# A nanobody against a Rhizopogon lectin domain

The surface covered by this nanobody consisted mostly of loops, in which hydrophobic side chains lay among polar residues and accessible backbone groups. It belonged to a ricin B lectin domain-containing protein from Rhizopogon, of which the sequence below may be a single domain. All structures and binding outcomes described here were computed, not measured.

Target sequence: MSEFPEEKAYYIQNSKETSRIASVYVSKGKPFYAQPKSDNFFQKFNLKYIDKSKGLCIITESITQDSAGLPFVQANAPVLGMQIPQEWTFKQTAIGHYSIGMFSNKIEYVWDLSRQSEDDHKIVIKPNTHQELQSWTFVESNL

Starting nanobody: EVQLVESGGGVVQPGGSLRLSCVASRITLKNHIVAWYRQTPGNQRDWLATIRSSGSTKYADSVKGRFTVSRDNAKNTVYLQMNSLRPEDTALYYCRDVNGNYWGQGTLVTVSS

Here is the predicted structure of the unmutated complex.
Amino acid sequence: MSEFPEEKAYYIQNSKETSRIASVYVSKGKPFYAQPKSDNFFQKFNLKYIDKSKGLCIITESITQDSAGLPFVQANAPVLGMQIPQEWTFKQTAIGHYSIGMFSNKIEYVWDLSRQSEDDHKIVIKPNTHQELQSWTFVESNL
Amino acid sequence: EVQLVESGGGVVQPGGSLRLSCVASRITLKNHIVAWYRQTPGNQRDWLATIRSSGSTKYADSVKGRFTVSRDNAKNTVYLQMNSLRPEDTALYYCRDVNGNYWGQGTLVTVSS
């Protein structure tokens, strides 16, 4: 049995701030945020595996078809809606909970829910410190 | 089989207007999200506009204020009104039923002097 989600459309919910889901604005190159469910944002993402046995996946917004990507790889780099996708590795943090990340120079960077005042609730990458703000669930979307 | 058919494309001068239609058969769009896209050769399809079953609309920055999406559920049709057209709007225009992931065949819009 696969320990990773099926190729479906999902809300990507933060494990600690469970009312907040990954959200992107309409324009290319805009950051992802974790926001409450709202029609003001695009909040439904399709998974397309490169290698499901390794949890290697592309994450694409269901309507705009922009992918979760990175402008550069360093701490606090924002996850952006981009035409060129980033390949993300899922790892279980608990049953049904996952980190979403990638490796660069032997450092694992994972999606982290920023709590900086200027970047509050922006989704950035940071070195994996196994915090619950770095963990996400995939909640099936009918759309 | 489900079909979406776009129409209303053509040749128009800069500054002109066109109204595109997307008519569905064998699927009812009333409760579906419908979106418009365009594509130029060698590029991916670009999202332009979305209309939800609620009537709520959303637009890409490149077309906001110039394009208007609307629906007529009685005719199972979604429209794209395109005003103030520019040469860079030249493209093949597609509608999509987002819920079913069905695409039309596209209608060509050419904006040129």

Residues are numbered sequentially along each chain, without an antibody numbering scheme. Mutations always refer to the binder, and each variant was built on and compared with the best design so far.

## CDR3 and the target's S62–I63 loop

With V98L, the binder was predicted to bind far less tightly. V98 had rested against the target's I63, but the leucine variant could not be placed reliably on the target. Leucine is longer and branches farther from the backbone, so it may have fitted this spot poorly.

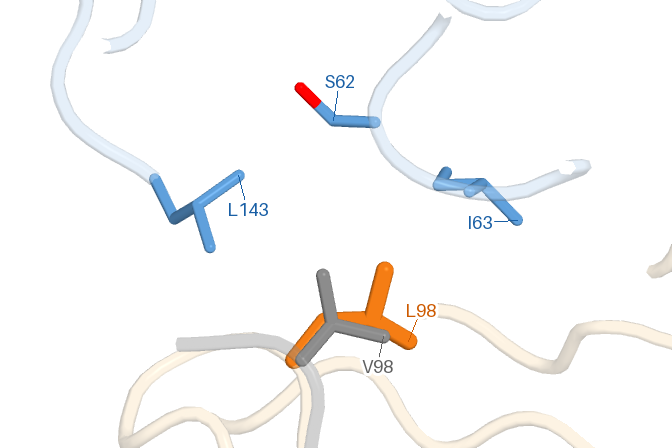
V98L beside the target's S62, I63 and L143, with the old side chain gray, the new one orange and target residues blue. Only one of the repeated predictions is pictured each time, with dashes for its possible hydrogen bonds; the text counts only contacts that most of the models share.

When R96K was tried, modelled binding dropped sharply. R96 had hydrogen-bonded to the backbone of the target's S62, whereas lysine yielded no dependable complex. Since the charge was retained, arginine's reach or its flat, hydrogen-donating guanidinium group probably mattered.

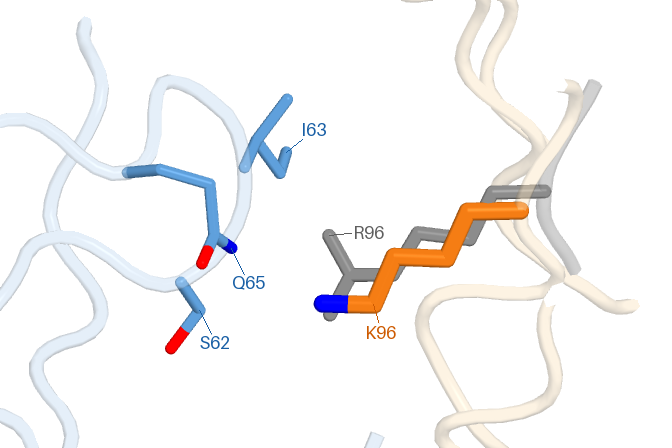
R96K beside the target's S62, I63 and Q65.

Once R96Y was present, the binder's predicted hold loosened greatly, and its position was again uncertain. Tyrosine can donate a hydrogen bond, but its rigid ring apparently could not reproduce arginine's approach to the target's S62 backbone.

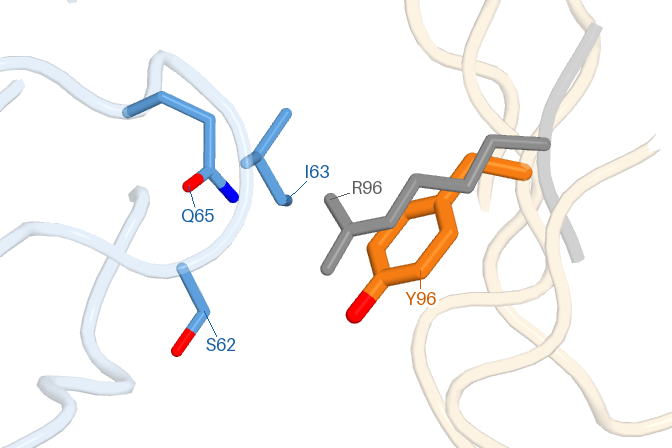
R96Y with the target's S62, I63 and Q65.

## CDR2 and the target's D39–F42 loop

The T50S/K58M form was predicted to grip more tightly and became the best design so far. Like the threonine before it, S50 only grazed the target's I63, now brushing F42 as well. K58 had lain against the target's V26, N40 and F42 and hydrogen-bonded to the D39 backbone. M58 gave up V26 and that bond but lay along N40, F41 and F42, an aromatic patch that plausibly suited an uncharged side chain.

Elsewhere, the binder's I33 met the target's I63, R52 bonded to the F41 backbone and S54 to D39. The binder's W47 and D61 lost their respective contacts with V26 and S27. Neither mutation could be credited alone.

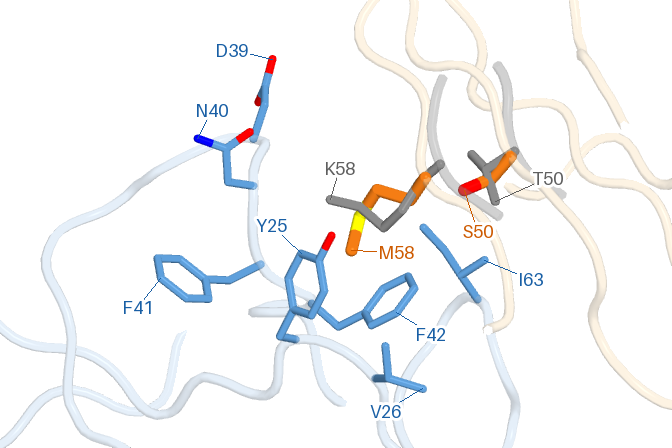
T50S/K58M among the target's V26, D39, N40, F41, F42 and I63.

With R52S, the binder appeared in the prediction to bind about as tightly, and the mutation was not retained. R52 had touched the target's D39 and bonded to the F41 backbone, but it also sat near the like-charged K44. Serine made no steady contact. The binder's W47 and M58 regained the target's V26, while its D46 lost a salt bridge to K28. Relief of charge repulsion may have helped offset the losses.

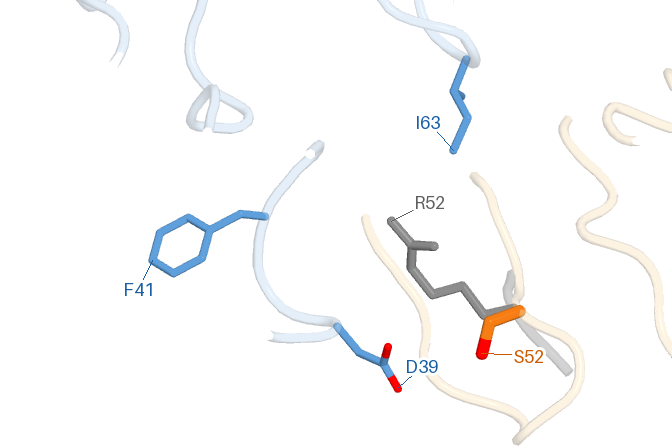
R52S near the target's D39, F41 and I63.

S50L was tried next, and computed binding fell. Leucine pressed against the target's F42 and I63, which serine had only brushed, and the binder's W47 recovered V26. However, the binder's I33 left I63, and its R52 and S54 lost their bonds to F41 and D39. The larger side chain seemed to make its contacts at its neighbours' expense.

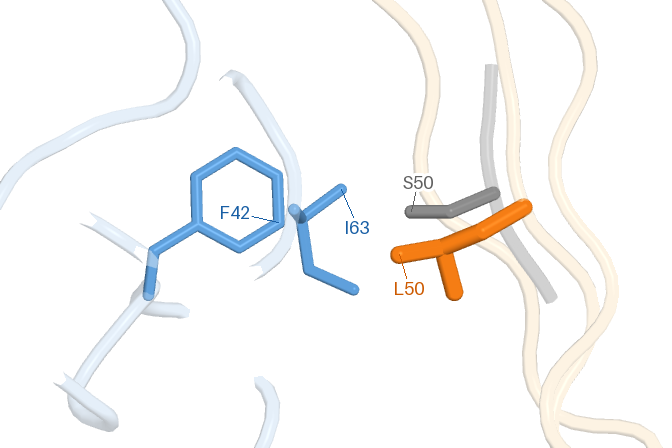
S50L beside the target's F42 and I63.

## CDR1 and CDR3 around the target's I63

With R96S/V98M in place, the modelled hold became much weaker. In the best design so far, R96 bonded to the backbones of the target's S62 and I63 and lay against Q65, while V98 touched I63. The variant had no trustworthy bound arrangement. Serine was probably too short to replace arginine, although methionine's contribution could not be separated.

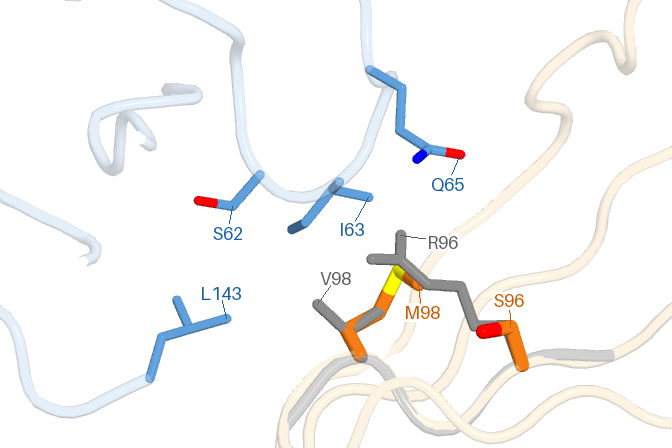
R96S/V98M laid onto the earlier design's pose, with the target's S62, I63, Q65 and L143.

The V98I form was predicted to grip far less tightly. Isoleucine kept the contact with the target's I63 and added L143, and the binder's D61 regained S27. Meanwhile, the binder's I33 and R96 lost their contacts with I63, and D46 its salt bridge to K28. Together with V98L, this suggested little tolerance for anything larger than valine.

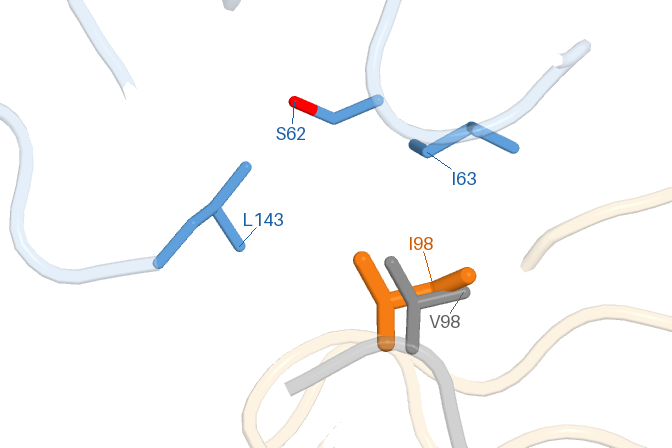
V98I with the target's S62, I63 and L143.

With A35I/R96N, the binder was expected to bind much less tightly, and no reliable complex emerged. A35 in CDR1 had lain at the edge of contact with the target's I63. Isoleucine may have crowded that space, or asparagine may have fallen short of the backbone that R96 had reached.

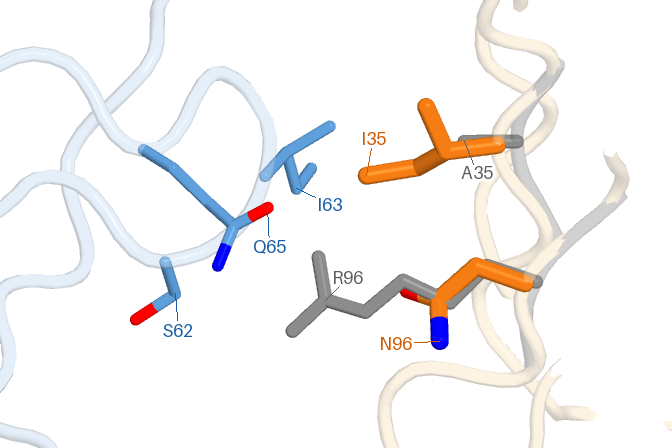
A35I/R96N laid onto the earlier design's pose, near the target's S62, I63 and Q65.

When R96S/V98A was tried, predicted binding fell steeply, leaving the binder's placement unresolved. Shortening both side chains removed the groups that had met the target's S62, I63 and Q65. Serine at 96 had thus fared poorly beside both a larger and a smaller residue at 98, consistent with a need for arginine.

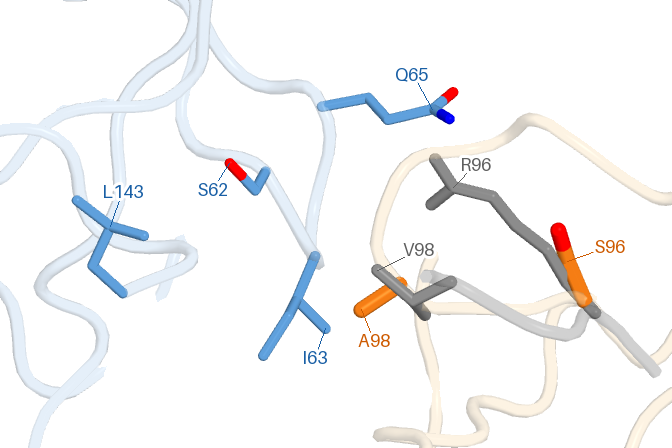
R96S/V98A beside the target's S62, I63, Q65 and L143.

Given I33Y, the binder's computed hold loosened considerably. Tyrosine still touched the target's I63, as isoleucine had, but the binder's S56 left D39, R96 lost its bond to the I63 backbone, and D46 parted from K28. The bulky ring may have shifted the binder, although these losses did not clearly explain so large a decline.

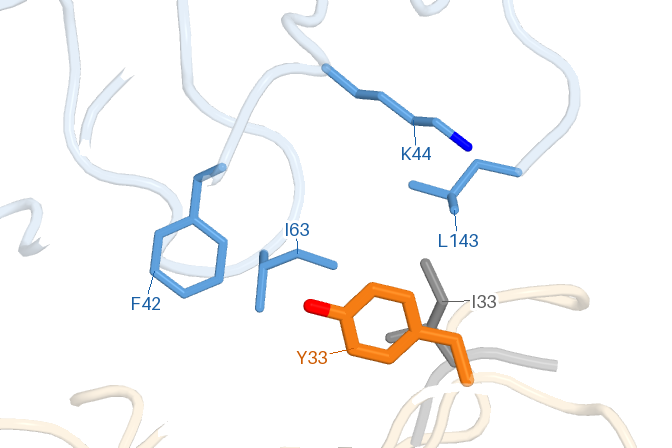
I33Y among the target's F42, K44, I63 and L143.

## CDR2 and its neighbours, between the target's I63 and D39

The S50V form was predicted to grip more tightly and was carried forward. Valine settled against the target's I63, which serine had only grazed, and the binder's W47 and D61 regained V26 and S27. The binder's D46 lost its salt bridge and R96 its bond to the I63 backbone, so neither interaction seemed essential. Valine apparently supplied a nonpolar contact without leucine's disruptive bulk.

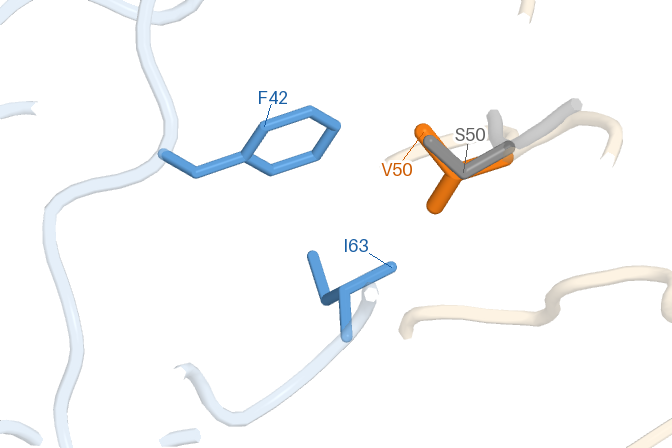
S50V beside the target's F42 and I63.

With I33L/S56Y, the binder appeared less tightly bound in the prediction. L33 preserved the contact with the target's I63. Y56 still touched D39 but exchanged serine's hydrogen bond to it for packing and a bond with N40. The contacts offered no clear explanation, and neither mutation was tested alone.

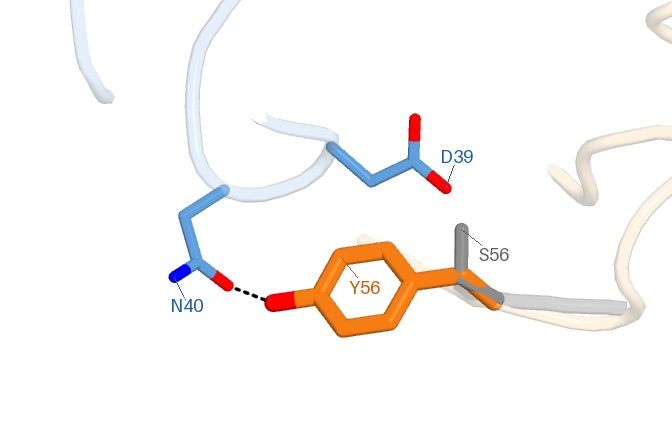
S56Y with the target's D39 and N40.

On trying R52L/M58K, modelled binding dropped markedly. L52 stayed against the target's D39 but lost arginine's bond to the F41 backbone. K58 touched the target's V26, N40 and F42, as methionine had, and added a bond to the D39 backbone. A nonpolar residue beside aspartate or a charge on the hydrophobic patch could each have been costly.

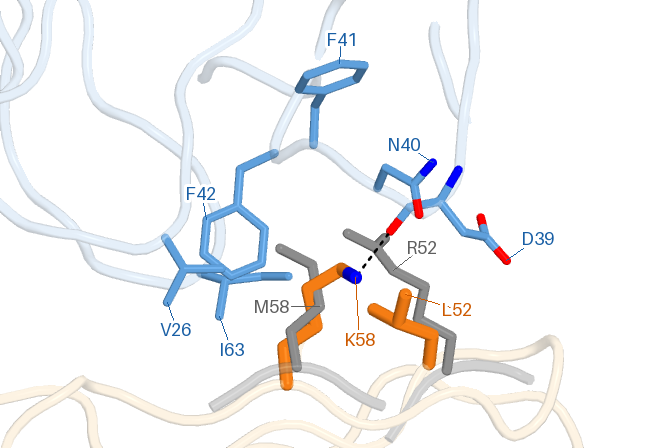
R52L/M58K among the target's V26, D39, N40, F41, F42 and I63.

Once V50E was present, the predicted hold weakened drastically, with no credible placement on the target. Valine had sat against the target's I63, near F42, where burying a longer, charged side chain would probably be unfavorable.

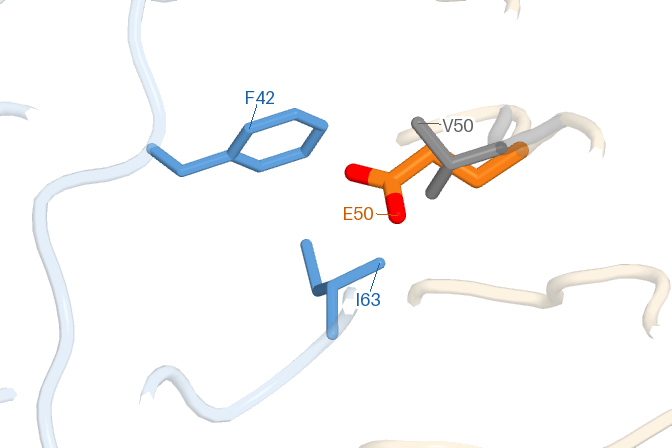
V50E laid onto the earlier design's pose, beside the target's F42 and I63.

The R52Q form was predicted to grip more tightly and was retained. Glutamine kept the contact with the target's D39 and hydrogen-bonded to its backbone instead of that of F41, while the binder's S56 lost its bond to D39. Like serine, glutamine removed a positive charge from the vicinity of the target's K44, but it was apparently long enough to stay engaged.

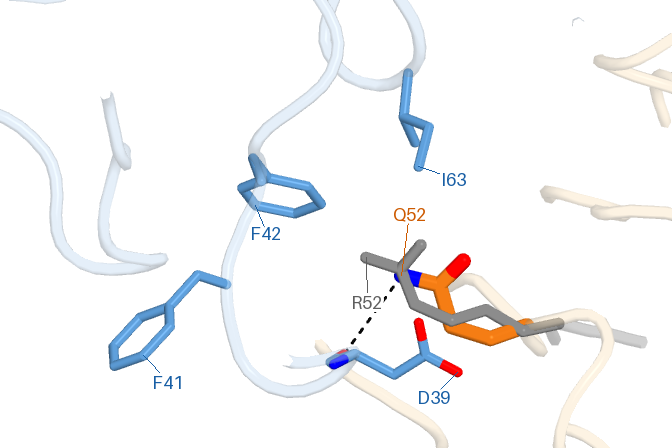
R52Q near the target's D39, F41, F42 and I63.

## The interface as a whole

The best design overall differed from the start by T50V/R52Q/K58M. It was predicted to bind far more tightly, with a confidently modelled interface.

Final nanobody: EVQLVESGGGVVQPGGSLRLSCVASRITLKNHIVAWYRQTPGNQRDWLAVIQSSGSTMYADSVKGRFTVSRDNAKNTVYLQMNSLRPEDTALYYCRDVNGNYWGQGTLVTVSS

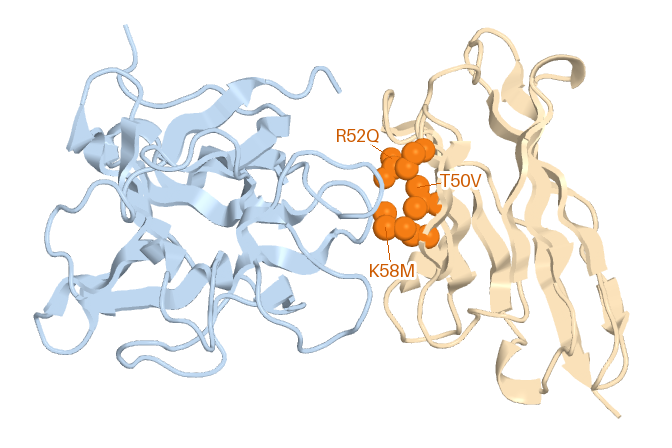
The final complex, with the target pale blue, the binder pale orange and side chains that differ from the start as orange spheres.

The predictions favored enclosing the target's I63 with compact hydrophobic side chains, namely the binder's I33, V50 and V98. The binder's W47 covered the target's V26, F42, I63 and T64, while R96 and Y37 bonded to the backbones of S62 and I63, respectively. Along the target's D39–F42 loop, they favored neutral polar partners for D39, supplied by the binder's Q52 and S54. Methionine at 58 suited the neighbouring aromatic patch, although it was never changed alone, and the binder's D61 bonded to the target's S27.

The predictions disfavored replacing R96, even with lysine, enlarging V98, introducing tyrosine at 33, and placing leucine or a negative charge at 50. Around the target's I63, a close fit appeared to matter more than additional bulk.